Client: The target is a DUF370 domain-containing protein from Bacillota: MFLHLGGDVIIPKEQVIAIIDMQSAKKAENNKEFIDQAENEELIFEITKKSKAKSFIVTSNNVFFSPISSLTLKKRSEENLGIE

The starting design is a 93-residue minibinder: QEHFNGPGITFRELPGVLEVTITDENGEEQTVLYKKANKKLLSKFLRKLKKKYLKVAKKVSDEELKYLSAAIFMSSLLDFIRESRAEKAKKKQ

In silico complex, binder last:
């Protein structure tokens, strides 16, 4: 089973560890530090620019900046053939 | 399953996900959703998170720990990625 993260990026659902809302992440200093450290270690895959990202998705390998909201991605991850 | 609750961090089991609520340094709560797609991966992460959380809990008051929970969580998440990548690199040798 796969999860579409936006653009041309599709990943296996079992690789996803966490889906985090970017608005909440920007409010907290510890979240900023996480993102800064991940950028410094070249762990970020930017499906969209950081300023346009609505969510970030943590996998066992890297972090994706996605233009798709965390709520929408949760709904997609539960979806089987178009069930909301 | 090795999830736990404490000052600034709570876990709720939901269908298909584990909901984690953490408190940041400003006292604001944020919710993180874990996918339960890989029980081994999740269990490993939760065990490491608990260990780190309890280490800090020995050094600070419950009130202080509450405002550190988001930092502990995010640091553990980053460490987990680092370890997973290092393990994959060794297997390629």
């Amino acid at each position: 089973m796969f999860l579409h993260l936006g653009g041309d990026v599709i990943i296996p659902k079992e690789q996803v560890i966490a889906i985090i809302d970017m608005q909440s992440a920007k409010k907290a200093e510890n979240n900023k530090e996480f993102i800064d450290q991940a950028e410094n270690e070249e762990l970020i895959f930017e499906i969209t620019k950081k300023s346009k990202a609505k969510s970030f998705i943590v996998t066992s390998n890297n972090v994706f900046f996605s233009p798709i909201s965390s709520l929408t991605l949760k709904k997609r991850s539960e979806e089987n053939l178009g069930i909301e | 399953q090795e999830h736990f609750n404490g000052p600034g961090i709570t876990f709720r089991e939901l269908p298909g996900v584990l909901e984690v609520t953490i408190t940041d340094e400003n006292g604001e709560e944020q919710t993180v959703l874990y996918k339960k797609a890989n029980k081994k991966l999740l269990s490993k992460f939760l065990r490491k998170l608990k260990k780190k959380y309890l280490k800090v809990a020995k050094k600070v008051s419950d009130e202080e720990l509450k405002y550190l929970s988001a930092a502990i969580f995010m640091s553990s998440l980053l460490d987990f990625i680092r370890e997973s990548r290092a393990e994959k690199a060794k297997k390629k040798q």

How does it sit?

Consultant: Its third strand pairs with the target backbone at I19, while its second helix lies across target I17, F34, L43 and V58. All structures and binding effects here come from computation rather than experiment.

Client: Binder L78, in the second helix, rests against target F34 and Q37. What does L78D do?

Consultant: Predicted affinity falls sharply, and no reliable pose emerges. A charge against that aromatic ring is probably costly.

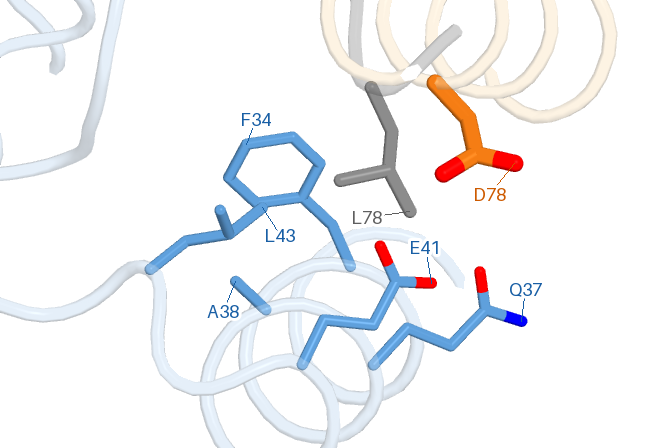
L78D overlaid on the earlier pose near target F34 and Q37, with the old side chain gray, the new orange and target residues blue. Here and below, any dashes link polar atoms that lie close in one sampled model; a bond that most other predictions lack is treated as absent in the text.

Client: What about Q30T, in the third strand? The glutamine hydrogen-bonds to target N31.

Consultant: This design ranks higher and becomes the parent sequence. Threonine makes no lasting target contact, so the contacts leave the gain unexplained.

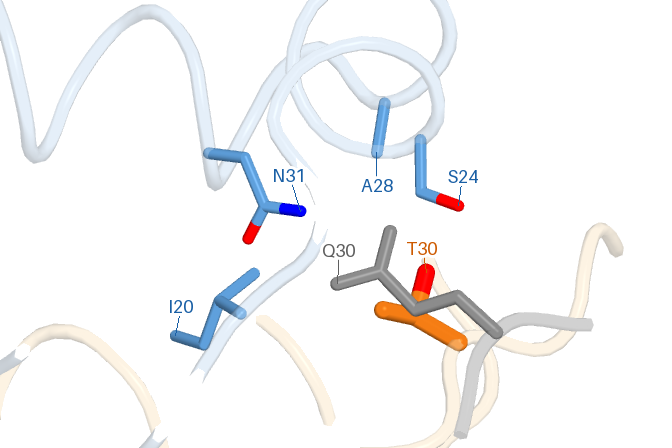
Q30T near target I20, S24, A28 and N31.

Client: And L33Y? In this parent sequence, that strand leucine only grazes target I17 and A18.

Consultant: It ranks far lower, with no dependable pose. The larger ring may be hard to accommodate as the strand sits here.

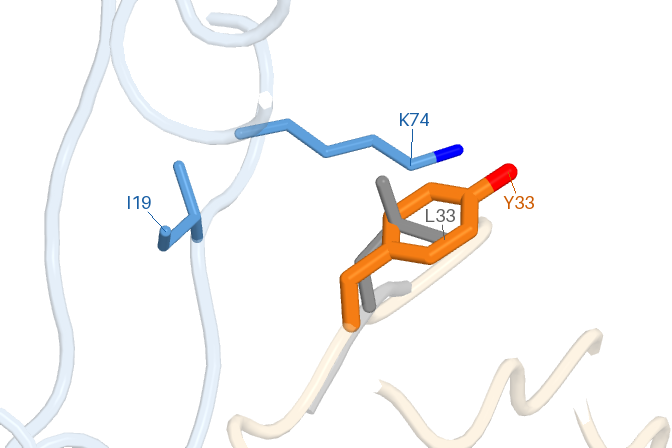
L33Y overlaid on the earlier pose, beside target I19 and K74.

Client: Binder L41, in the first helix, touches target S60. How does L41K fare?

Consultant: Predicted affinity falls. Lysine finds no steady partner, and the lost packing may outweigh new polar contacts elsewhere.

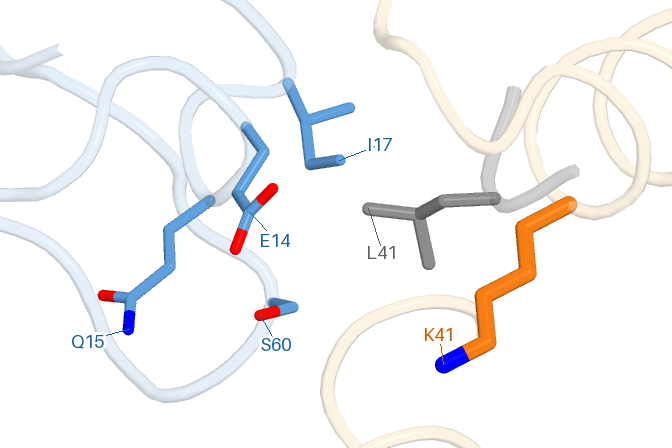
L41K near target E14, Q15, I17 and S60.

Client: Suppose L33Y comes with M74W? Binder L33 has little contact, while M74, in the second helix, meets target N30, N31 and F34.

Consultant: The predicted loss is large and the pose uncertain. L33Y alone does similar damage, so tryptophan's effect is unclear.

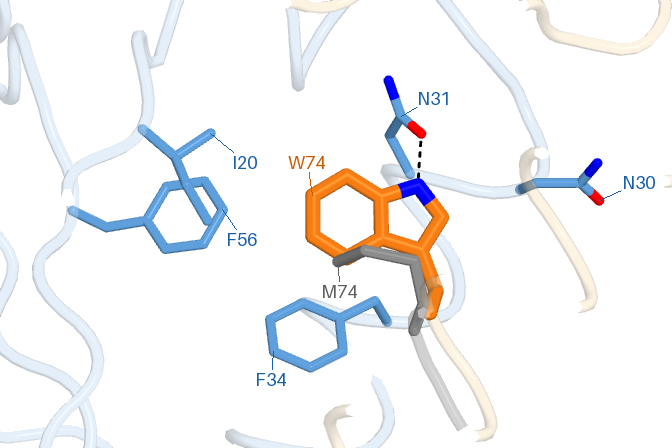
M74W near target N30, N31 and F34.

Client: Further along that helix, I81 nestles against target L43, V58 and N61. What about I81V?

Consultant: It is a much poorer predicted binder, with no convincing placement. Valine is just one carbon smaller, suggesting this hollow needs filling closely.

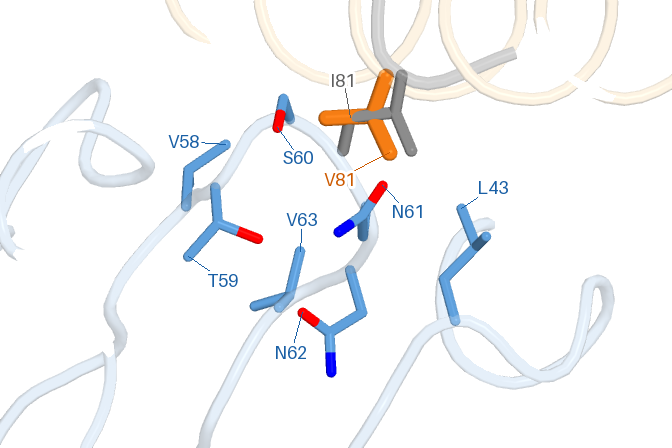
I81V among target L43, V58 and N61.

Client: What about D24P with E25N, where the second strand enters a loop? Binder D24 brushes target A28, and E25 lies near the like-charged target E29.

Consultant: The pair ranks lower. Neither new residue holds a target contact. Proline might strain the strand, but the two effects cannot be separated.

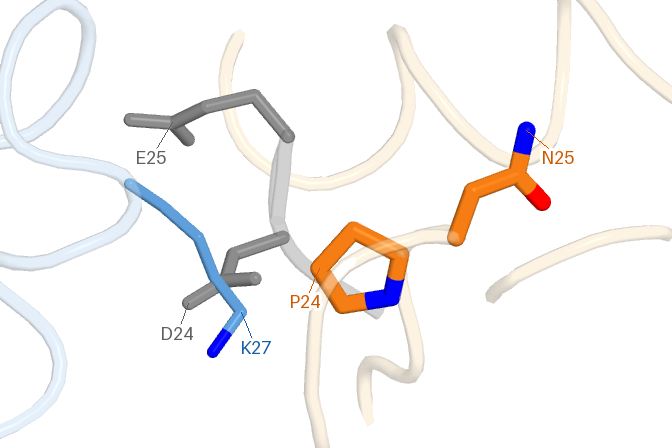
D24P and E25N near target K27, with the old binder overlaid on the new pose.

Client: And M74F, where methionine meets target N30, N31 and F34?

Consultant: That is a predicted loss. Phenylalanine touches the same residues, so perhaps flexible methionine fits them better than a rigid ring.

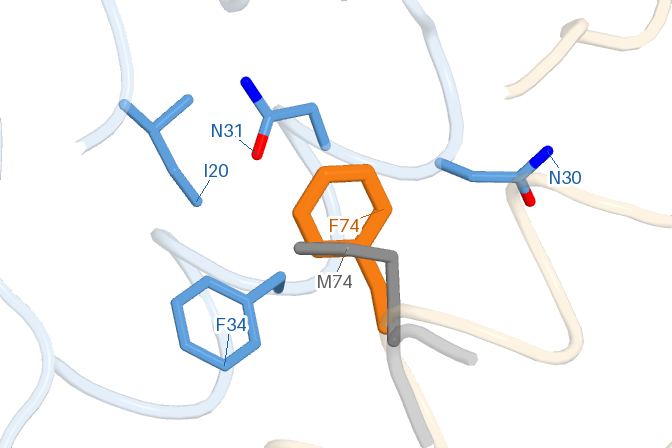
M74F near target I20, N30, N31 and F34.

Client: Binder L77, also in the second helix, leans on target V58. What does L77Y do?

Consultant: Predicted affinity falls steeply, leaving no trustworthy pose. Tyrosine is probably too bulky or polar for this hydrophobic spot.

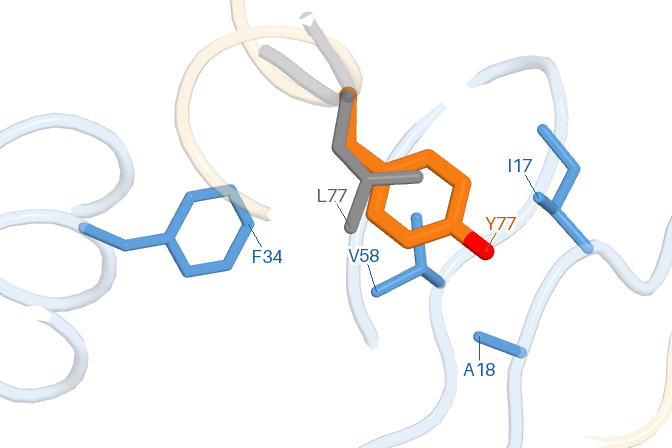
L77Y near target I17, A18, F34 and V58.

Client: How about L78F with K88R on that helix? The leucine contacts target F34 and Q37, while the lysine hardly reaches target N61.

Consultant: The design ranks far lower and cannot be placed reliably. Crowding by phenylalanine is plausible, though neither substitution is isolated.

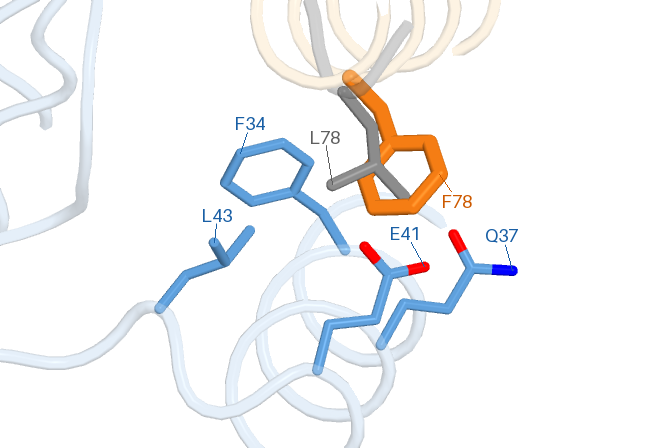
L78F near target F34, Q37, E41 and L43.

Client: Neither T30 nor K35, in the binder's third strand, currently holds a target contact. What about T30Q with K35V?

Consultant: Predicted affinity rises, making this the parent sequence. Q30 regains its hydrogen bond to target N31. V35 sits against target V16 and I19 and forms a backbone hydrogen bond with target I17. Valine favors strands and may secure the pairing, although the gain belongs to both substitutions together.

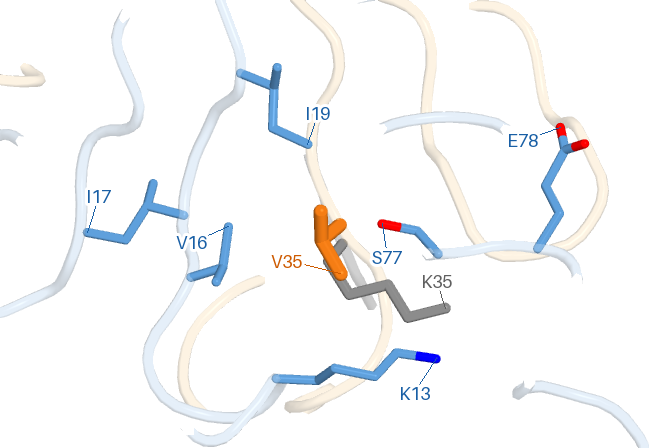
K35V near target V16, I17 and I19.

Client: Binder L33 now pairs with the backbone of target I19 and touches target S70 and K74. What does L33Y do here?

Consultant: Predicted affinity is essentially unchanged, and leucine stays. Tyrosine keeps those contacts. Given its earlier large loss, tolerance seems to depend on how the surrounding strand is anchored.

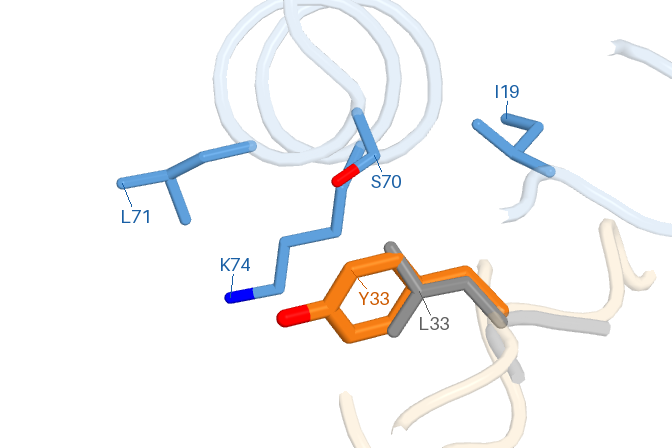
L33Y near target I19, S70, L71 and K74.

Client: And Q30A with I81S? The glutamine bonds to target N31, and the isoleucine presses on target V58 and N61.

Consultant: A large predicted loss follows. Both replacements only skim the target, and the N31 bond disappears. Lost bulk at binder position 81 would echo I81V, but either substitution could contribute.

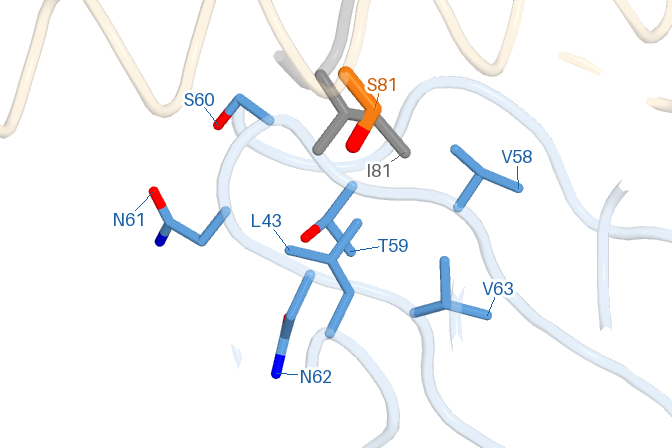
I81S near target V58, T59, S60 and N61.

Client: Binder strand residue V32 touches target I20. Helix residue R85 lies along target L43 and N61, hydrogen-bonding to the latter's side chain and backbone. What about V32L with R85K?

Consultant: It ranks lower. Both keep their packing partners, but lysine lacks arginine's hydrogen bonds. That may explain the loss, though V32L could share responsibility.

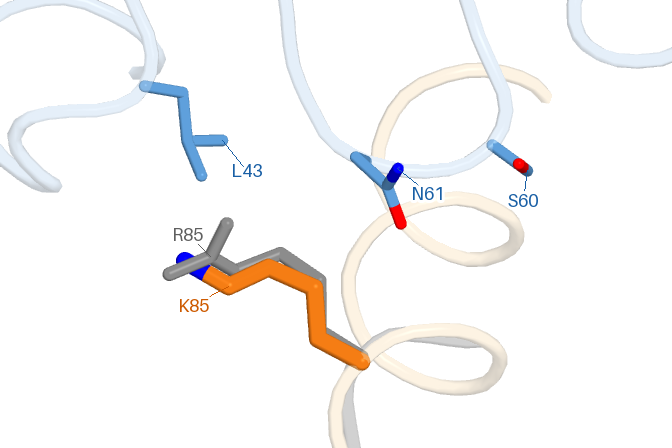
R85K near target L43, S60 and N61.

Client: What of Y34R with R82V? The strand tyrosine grazes target I17 and A18, while the helix arginine hydrogen-bonds to target Q37 and forms a salt bridge with target E41.

Consultant: This is a poorer predicted binder. R34 lies against target I17 and A18 and bonds to the I17 backbone, but V82 loses both partners, which may outweigh those additions.

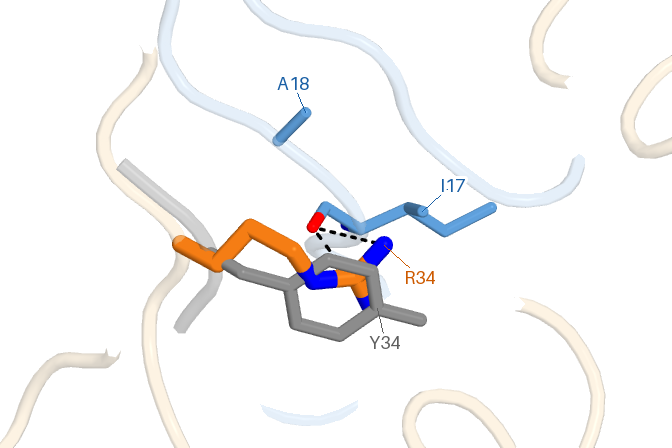
Y34R beside target I17 and A18.

Client: Binder E28, in the third strand, has only marginal contact with target K27. Does E28D matter?

Consultant: The ranking hardly moves, so the parent sequence stays. Aspartate keeps the charge without a steady contact, suggesting a peripheral position.

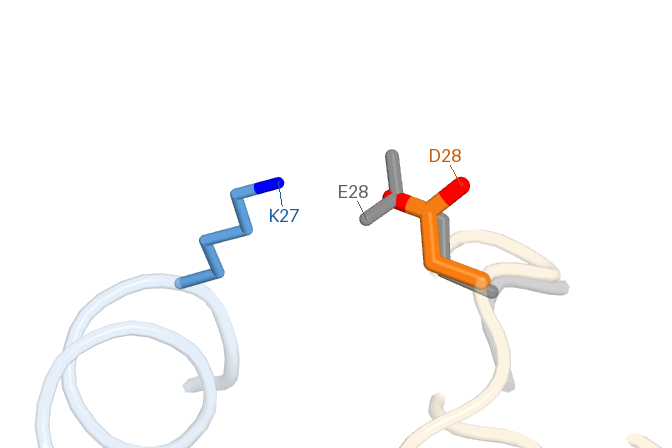
E28D near target K27.

Client: And R85E, replacing the arginine that rests on target L43 and bonds to target N61?

Consultant: Predicted affinity falls. Glutamate merely brushes target S60 and N61. As with lysine, the missing hydrogen bonds are a likely cause.

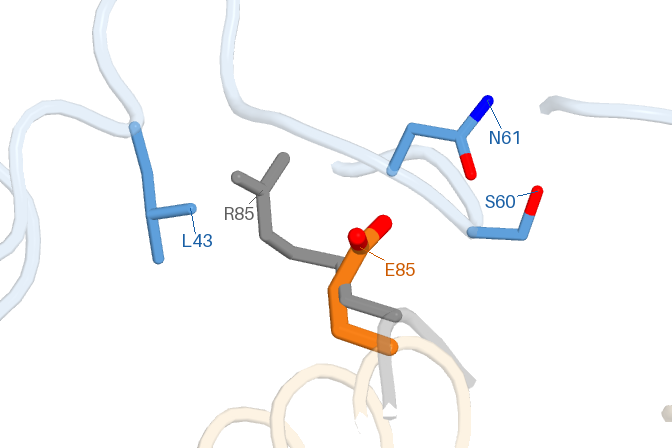
R85E near target L43, S60 and N61.

Client: What about Y34L, given the tyrosine's light contact with target I17 and A18?

Consultant: The predicted gain is large, and this becomes the parent sequence. L34 settles against target A18, as does binder L77. A smaller hydrophobic side chain probably lets strand and helix close around that alanine.

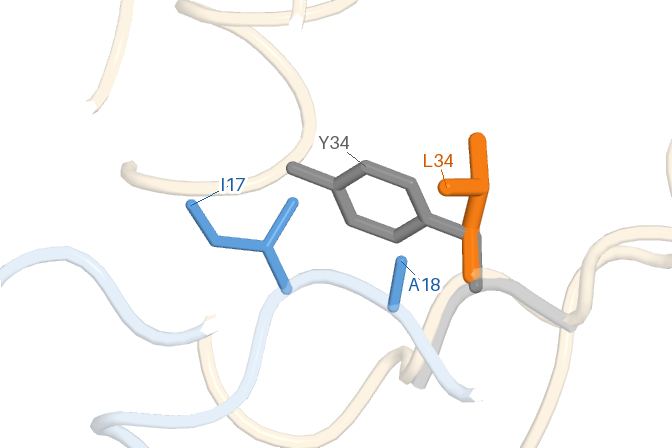
Y34L beside target I17 and A18.

Client: With that leucine against target A18, how does L34E compare?

Consultant: It ranks lower. Glutamate scarcely meets target I17 and A18, and binder L33 loses its packing against target I19. A charge seems poorly suited to this nonpolar patch.

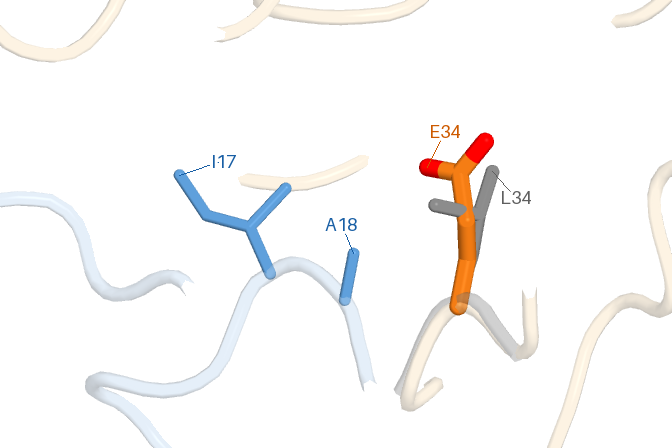
L34E beside target I17 and A18.

Client: Which design ranks highest overall?

Consultant: The one carrying Y34L and K35V, with binder position 30 back at glutamine. It ranks far above the start, with a confidently predicted interface: QEHFNGPGITFRELPGVLEVTITDENGEEQTVLLVKANKKLLSKFLRKLKKKYLKVAKKVSDEELKYLSAAIFMSSLLDFIRESRAEKAKKKQ

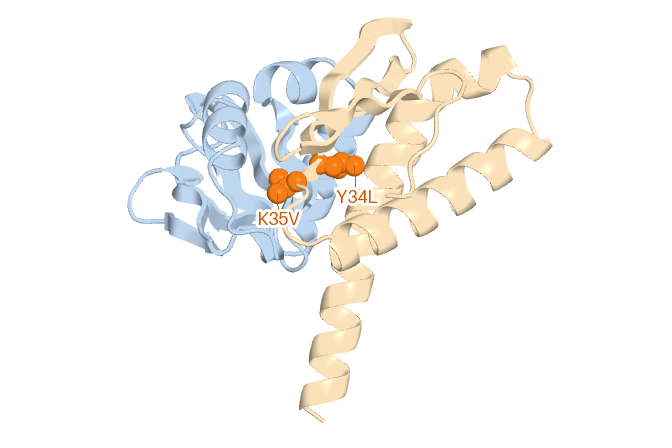
The final complex, with the target pale blue, the binder pale orange and side chains that differ from the start as orange spheres.

Client: So what does this target want from a binder?

Consultant: The predictions favor a strand whose positions 33 and 35 pair with the backbone of target I19 and I17. It carries modest hydrophobic side chains, notably leucine at 34 against target A18, with valine at 32 and 35.

Alongside, they favor a helix presenting M74, L77, L78 and I81 to the hydrophobic surface around target F34 and V58. At its edge, binder R82 bonds to target Q37 and E41, and R85 to target N61.

They disfavor charge at binder positions 41 and 78, glutamate at 34 or 85, aromatic rings at 74 and 77, and smaller side chains at 81. Tyrosine at 33 is tolerated in one parent sequence and costly in another, so judge it with its neighbors.